Client: How can a binder cover exposed leucines while also satisfying the lysines and acidic loops around them? That is the problem at this site on a hydrogenase maturation protease from the Patescibacteria group.

The target sequence: MKVYIVGNPLVKVDSLPFKLLPKLRKEFPEVRFEEADPTENFIPENDSIIIDTVVGIDHVRLFTDLDEFVPFSSVSAHDYDLGLHLQLLKKLGKIISVSILGIPISIDVSGKKKVMELLHSLFNRSARNPDVSS

The starting minibinder: MKEEHRKLLERLAKQARKNIARVRSMPGAEGPGPRQALFFQELGLELVELMLTDDKAYADFEENMVIFHYAQRKARAALQ

A model of the two together, with the target as the first chain:
Amino acid sequence: MKVYIVGNPLVKVDSLPFKLLPKLRKEFPEVRFEEADPTENFIPENDSIIIDTVVGIDHVRLFTDLDEFVPFSSVSAHDYDLGLHLQLLKKLGKIISVSILGIPISIDVSGKKKVMELLHSLFNRSARNPDVSS
Amino acid sequence: MKEEHRKLLERLAKQARKNIARVRSMPGAEGPGPRQALFFQELGLELVELMLTDDKAYADFEENMVIFHYAQRKARAALQ
């Protein structure tokens, strides 16, 4: 499983996903976490997850339908419109499915826990674990 | 396909090919700016050519034109 961390770690509002990275690597040692620079000809792997800071959401949110993500990415503070970029790649058949795990610009302990729960659910850790259906 | 859309798409493809040739011939074309510009110009060209040849892509013409113009803006910005 491949997970990309997108954003600029030198910008405070955009640095939160990078601050989570050490805990993410510890909790999911089998997952390939990679910091991605969208300006370096970024083409994510199929079935990968992109963790990105999203303006306009109140809670950690998973976007599996790119059409739902694009409106949020168009108002982002990033120089790079991730939503339109991913749409372009999808239209050209260079990616098939990618999920965006959206992080609000501020997050508390509850939100960090939700990130872990969503990632556990996506990785299908065990048949004995209950699904997180919300 | 509407004939006006076909003519527009053919003109955009021709312009994209011209832009690609120009960037490849620039001094310093191996630098990060020109590489990023080529990345977006080539993706934009591919999208236009797809709309010209694939009915499903043409069915989304207005959406795909928004995406094409995004690619053109990124390509231009990469050379500044």

Consultant: The binder's second and third helices meet a target helix bearing Leu84, His85, Leu88, Lys91 and Leu92, plus nearby loops. All structures and binding changes here are computational predictions, not observations.

Client: What does changing the binder's Asp60 to Leu do?

Consultant: Predicted binding is far weaker. Asp60 forms a salt bridge with the target's Lys91, which leucine cannot replace. The mutant has no reliable placement, and the starting design remains the baseline.

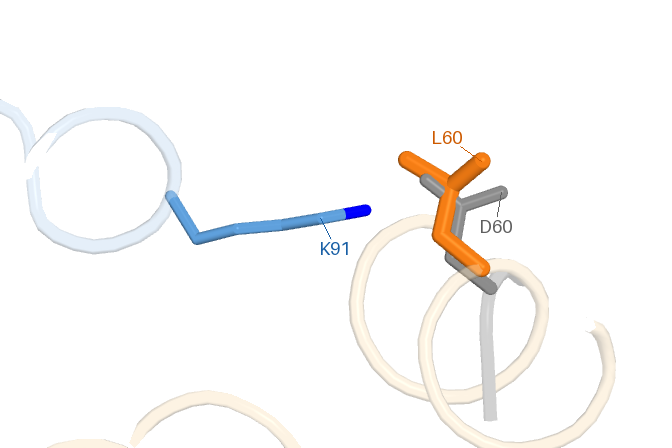
Asp60 to Leu, overlaid on the earlier pose near Lys91, with the old side chain gray, the new orange and target residues blue. Here and below, any dashes link polar atoms that lie close in one sampled model; some don't hold up in repeat predictions, and the text doesn't count them.

Client: And Tyr70 to Trp?

Consultant: Predicted binding hardly changes. Both rings cover the target's Asp81, Leu84 and His85. Tryptophan loses the hydrogen bond to Asp81's backbone, apparently at little net cost. Tyrosine stays.

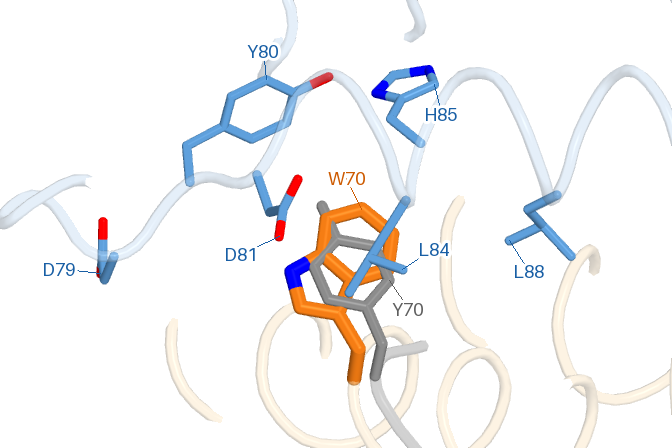
Tyr70 to Trp near the target's Asp81, Leu84 and His85.

Client: What about Lys74 to Gln?

Consultant: That is a predicted gain, and it becomes the baseline. Like lysine, glutamine hydrogen-bonds to the target's Asp79 backbone and rests against Tyr80, which the binder's Tyr70 now also touches. A neutral amide may be easier to shelter from water there than a charge.

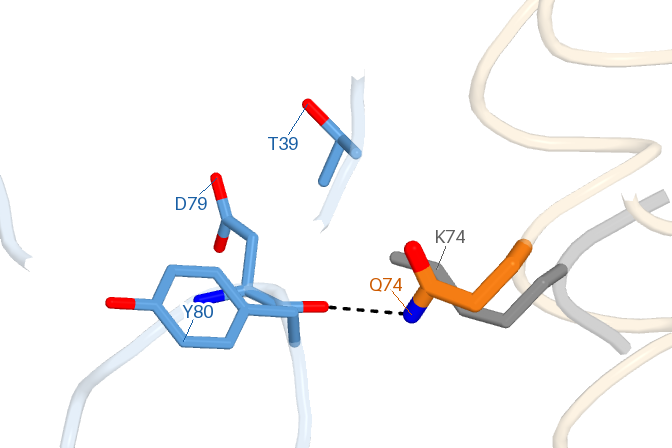
Lys74 to Gln near the target's Asp79 and Tyr80.

Client: Suppose Leu43 to Trp, Tyr70 to Phe and Gln74 to Glu come together?

Consultant: The mutant is predicted to bind more weakly. Trp43 reaches more of the target, but Phe70 and Glu74 lose the hydrogen bonds to its Asp81 and Asp79 backbones. Glutamate also brings negative charge toward an acidic loop. No single substitution can be blamed.

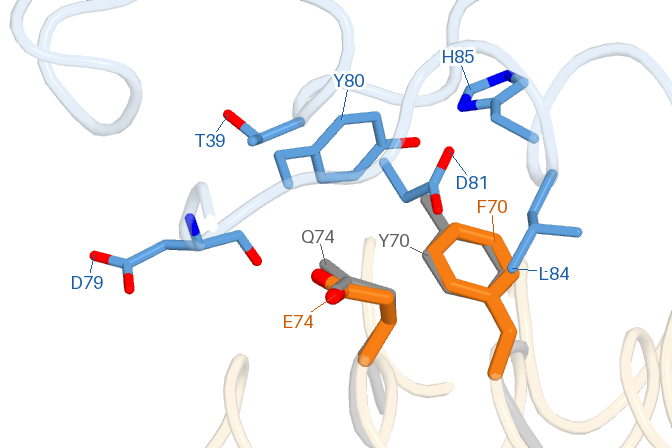
Tyr70 to Phe and Gln74 to Glu near the target's Asp79, Tyr80 and Asp81.

Client: How does Asn64 to Ile fare?

Consultant: It brings a large predicted loss. Isoleucine still touches the target's Lys91 but cannot hydrogen-bond to it as asparagine does, suggesting that this lysine needs polar partners. The binder's Glu63 also ends up near the like-charged target Asp67.

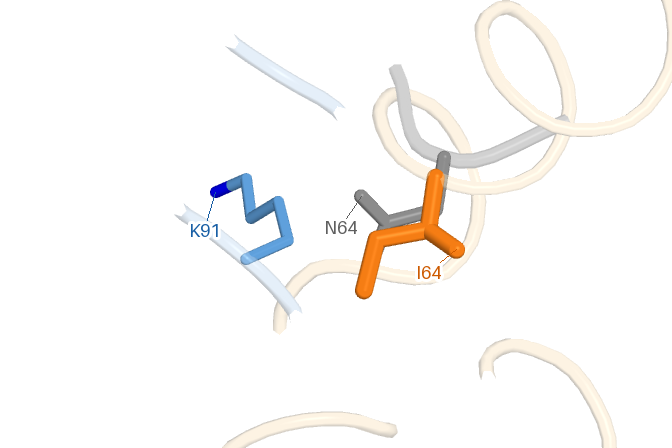
Asn64 to Ile beside the target's Lys91.

Client: And Phe39 to Met?

Consultant: It is computed to be strongly unfavorable. The ring lies against the target's Asn41, Ile43 and His85, whereas methionine reaches only Thr39 and Asn41. The binder's Phe40 loses His85 too, so the ring probably helps seat this helix.

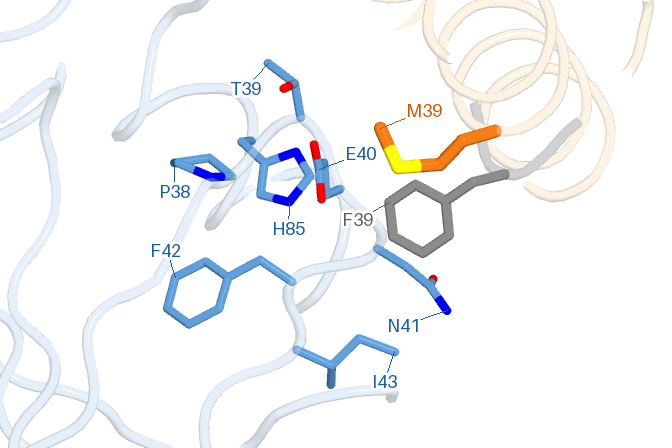
Phe39 to Met near the target's Thr39, Asn41, Ile43 and His85.

Client: What happens with Leu47 to Phe?

Consultant: Predicted binding is about level. Phenylalanine keeps the target's Leu88 and Leu92 and adds Lys91, while the binder's Glu63 and Tyr70 each give up an interaction. The ring seems to fit without advantage, so leucine stays.

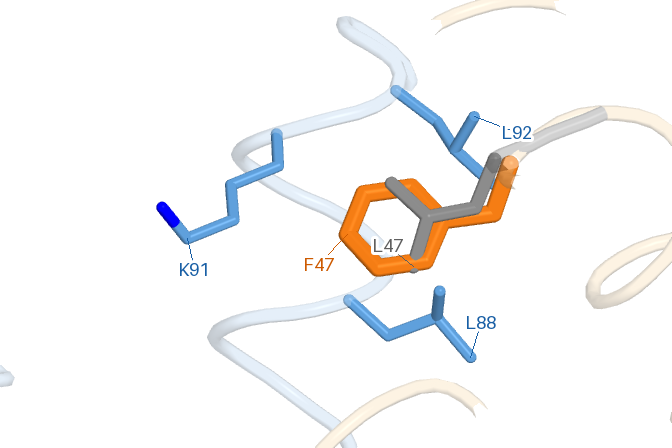
Leu47 to Phe near the target's Leu88, Lys91 and Leu92.

Client: What about Val66 to Gly?

Consultant: The mutant is predicted to bind much more weakly, and its position is uncertain. Valine sits against the target's Leu84. Glycine removes that side chain and may also loosen the binder's third helix.

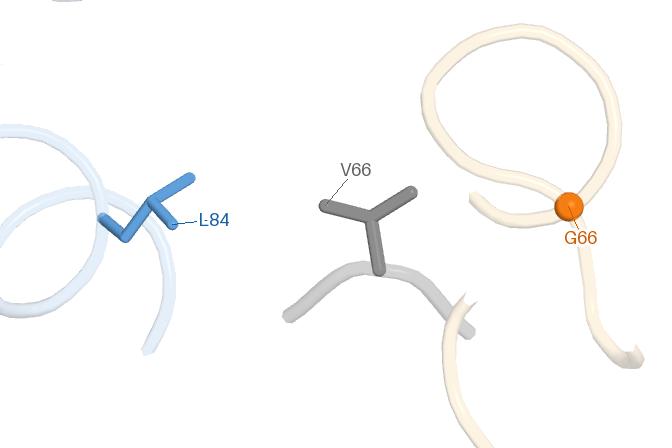
Val66 to Gly, overlaid on the earlier pose near the target's Leu84.

Client: And Arg35 to Gly with Gln36 to Asn and Tyr70 to Leu?

Consultant: Together they give a large predicted loss. Position 35 loses a faint contact with the target's Asn41, Asn36 no longer reaches its Glu40, and Leu70 retains only its Leu84. Gln74's hydrogen bond also goes. The interface thins in several places, so the cause is unresolved.

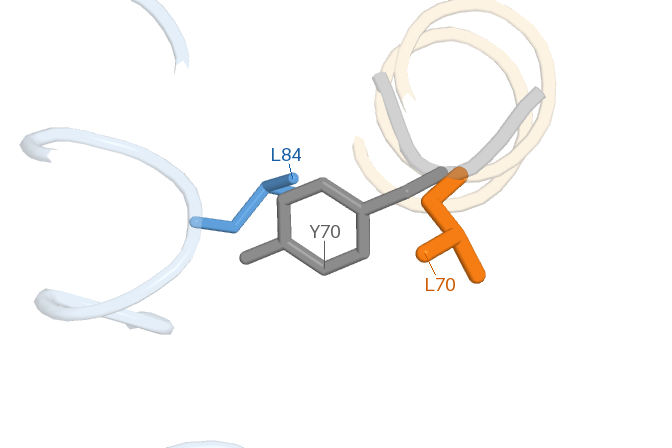
Tyr70 to Leu near the target's Leu84, with the old binder overlaid on the new pose.

Client: How about Glu63 to Gln?

Consultant: The prediction is essentially unchanged. The salt bridge to the target's Lys91 becomes a hydrogen bond, which appears sufficient with the binder's Asp60 still supplying negative charge. Glutamate stays.

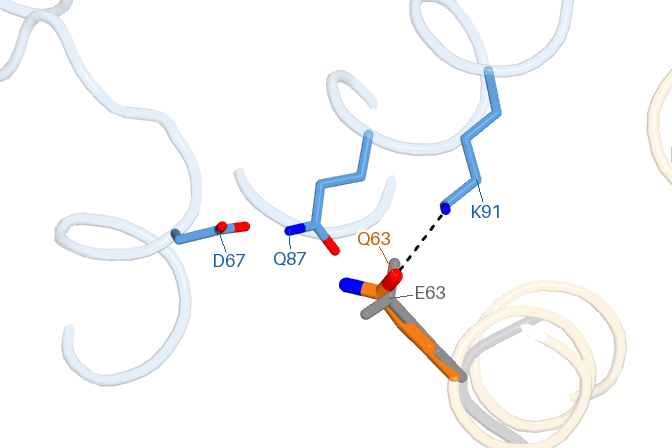
Glu63 to Gln near the target's Asp67, Gln87 and Lys91.

Client: What of Glu46 to Lys, Asn64 to Arg and Tyr70 to Lys?

Consultant: Predicted binding is much weaker, with no dependable arrangement to inspect. The first two replace partners of the target's Lys94 and Lys91 with positive charges, so repulsion is plausible. Tyr70's ring goes as well, and the effects cannot be separated.

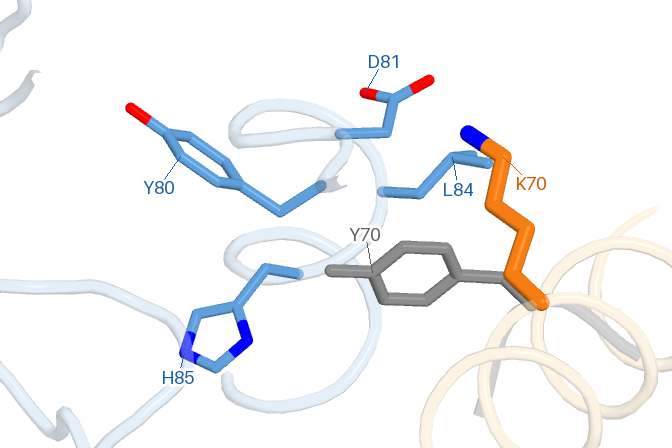
Tyr70 to Lys, overlaid on the earlier pose near the target's Tyr80, Asp81, Leu84 and His85.

Client: And Lys56 to Glu?

Consultant: It is computed to be roughly neutral. Neither residue consistently touches the target, which may explain why reversing the charge matters so little, although Gln74 slips off the target's Tyr80. Lysine stays.

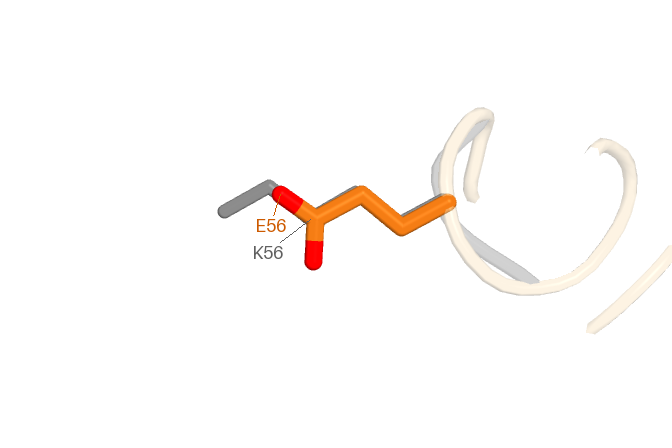
Lys56 to Glu, with no target residue close enough to draw.

Client: What does Gln74 to Trp do?

Consultant: Predicted binding becomes far weaker. Tryptophan leans on the target's Asp79 and Tyr80, but the backbone hydrogen bond disappears. A bulky ring seems poorly suited to this polar loop.

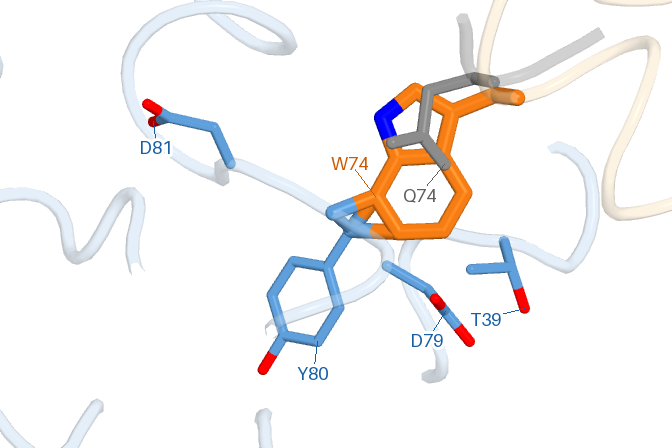
Gln74 to Trp near the target's Asp79, Tyr80 and Asp81.

Client: And Arg35 to Lys, Ile67 to His and Gln74 to Phe?

Consultant: That combination is computed to be highly unfavorable, and its placement is doubtful. Arg35 only grazes the target, but Ile67 nestles against its Gln87, Leu88 and Lys91, where polar histidine may fit badly. Phe74 also lacks a side-chain hydrogen-bond donor. Any of the three could contribute.

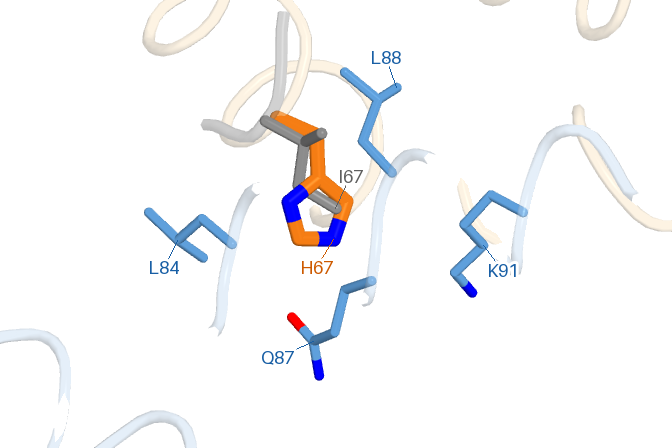
Ile67 to His near the target's Gln87, Leu88 and Lys91.

Client: What about Phe39 to Met, Glu42 to Lys and Tyr70 to Lys?

Consultant: This mutant is predicted to bind more tightly and becomes the baseline. The binder shifts: Met39 meets the target's Thr39 and His85, Lys70 touches only Leu84, and Lys42 has no lasting contact. Gln74 leaves the target's Asp79 and Tyr80, but Arg35 gains a salt bridge to Asp37 and a hydrogen bond to Thr39. Since Met39 alone is a large predicted loss, the benefit presumably depends on the combination and the new seating.

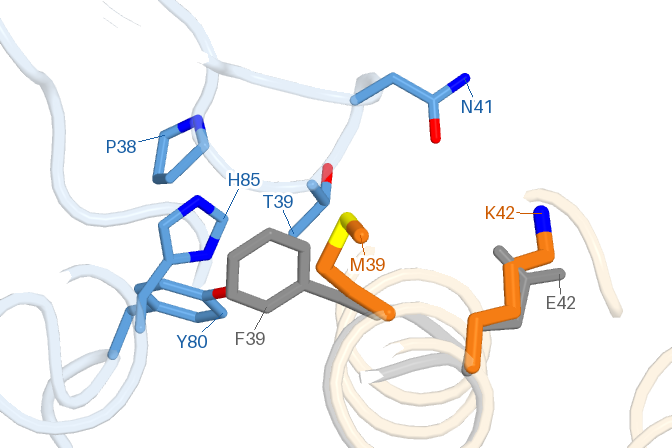
Phe39 to Met and Glu42 to Lys near the target's Thr39, Asn41 and His85, with the old binder overlaid on the new pose.

Client: And Leu43 to Phe, Leu50 to Phe and Ala71 to Glu?

Consultant: The predicted loss is large, and no trustworthy complex emerges. Leu43 contacts the target's His85 and Leu88, Leu50 covers Leu92, and Ala71 brushes Leu84 and Leu88. Two rings may crowd that surface while glutamate puts charge beside leucines, though neither effect is isolated.

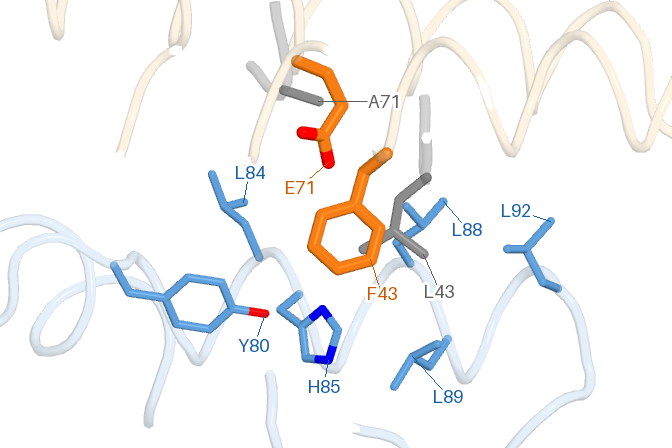
Leu43 to Phe and Ala71 to Glu near the target's Leu84, His85 and Leu88.

Client: How does Lys70 to Asn compare?

Consultant: Predicted binding holds about steady. Both touch only the target's Leu84, so positive charge seems unnecessary here. The baseline keeps lysine.

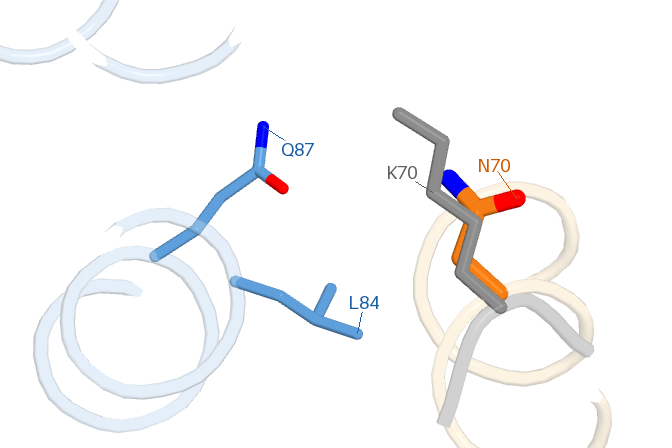
Lys70 to Asn near the target's Leu84 and Gln87.

Client: What about Met39 to Phe?

Consultant: Predicted binding is weaker. The ring keeps the target's His85 but trades Thr39 for Asn41. The binder's Leu43 slides from His85 toward Leu89 and Leu92, while its Phe40 and Leu47 lose Asp81 and Leu88, respectively. Flexible methionine seems to suit the shifted pose, as phenylalanine suits the earlier one.

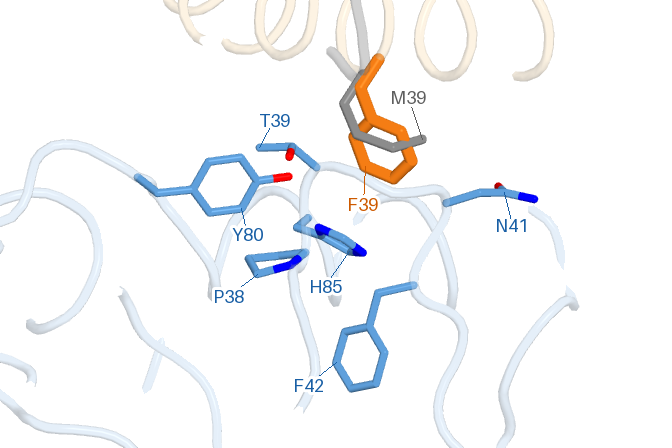
Met39 to Phe near the target's Thr39, Asn41 and His85.

Client: And Arg35 to Lys, Ile67 to Asp and Gln74 to Met?

Consultant: They are computed to be very unfavorable, leaving the binder's position unresolved. Arg35 now bridges the target's Asp37 and Glu40, which lysine may do less well. Asp67 would put charge where isoleucine covers the target's Leu88, and Met74 replaces an amide beside its Asp81 and Leu84. Their separate costs are unknown.

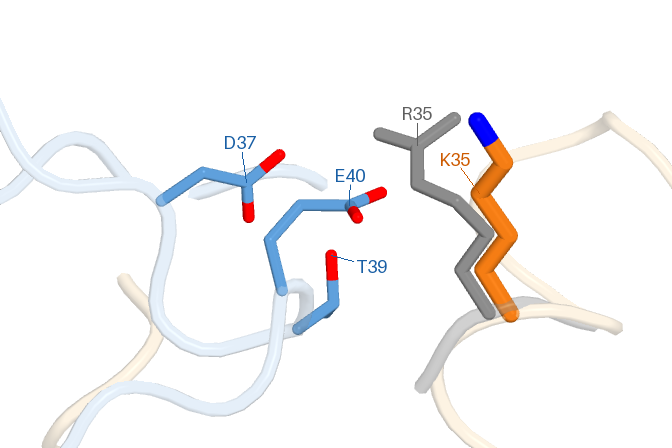
Arg35 to Lys, overlaid on the earlier pose near the target's Asp37, Thr39 and Glu40.

Client: Which design comes out best overall?

Consultant: The one carrying Phe39 to Met, Glu42 to Lys, Tyr70 to Lys and Lys74 to Gln. Its predicted binding is far stronger than the starting design's, and its interface is modelled with confidence.

Its sequence: MKEEHRKLLERLAKQARKNIARVRSMPGAEGPGPRQALMFQKLGLELVELMLTDDKAYADFEENMVIFHKAQRQARAALQ

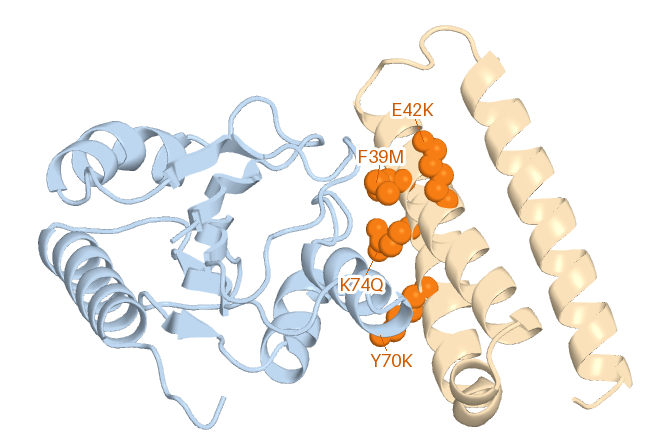
The final complex, with the target pale blue, the binder pale orange and side chains differing from the start as orange spheres.

Client: So what does this target want from a binder?

Consultant: The predictions favor a hydrophobic center with polar edges. The binder's Phe40, Leu43, Leu47, Leu50 and Ile67 cover the target's Leu84, His85, Leu88 and Leu92. The target's Lys91 favors an acid at binder position 60 and polar partners at 63 and 64, while its Lys94 pairs with Glu46. In the shifted pose, Arg35 engages the target's acidic loop, flexible Met39 is preferred, and position 70 accepts lysine or asparagine. Glutamine is the best-supported choice at 74.

They argue against hydrophobic replacements at 60 or 64, glycine at 66 and tryptophan at 74. Less certainly, since the evidence comes from combined substitutions, avoid positive charges facing the target's lysines and acids facing its leucines. Choose position 39 together with its surroundings, because its preferred side chain appears to depend on how the binder sits.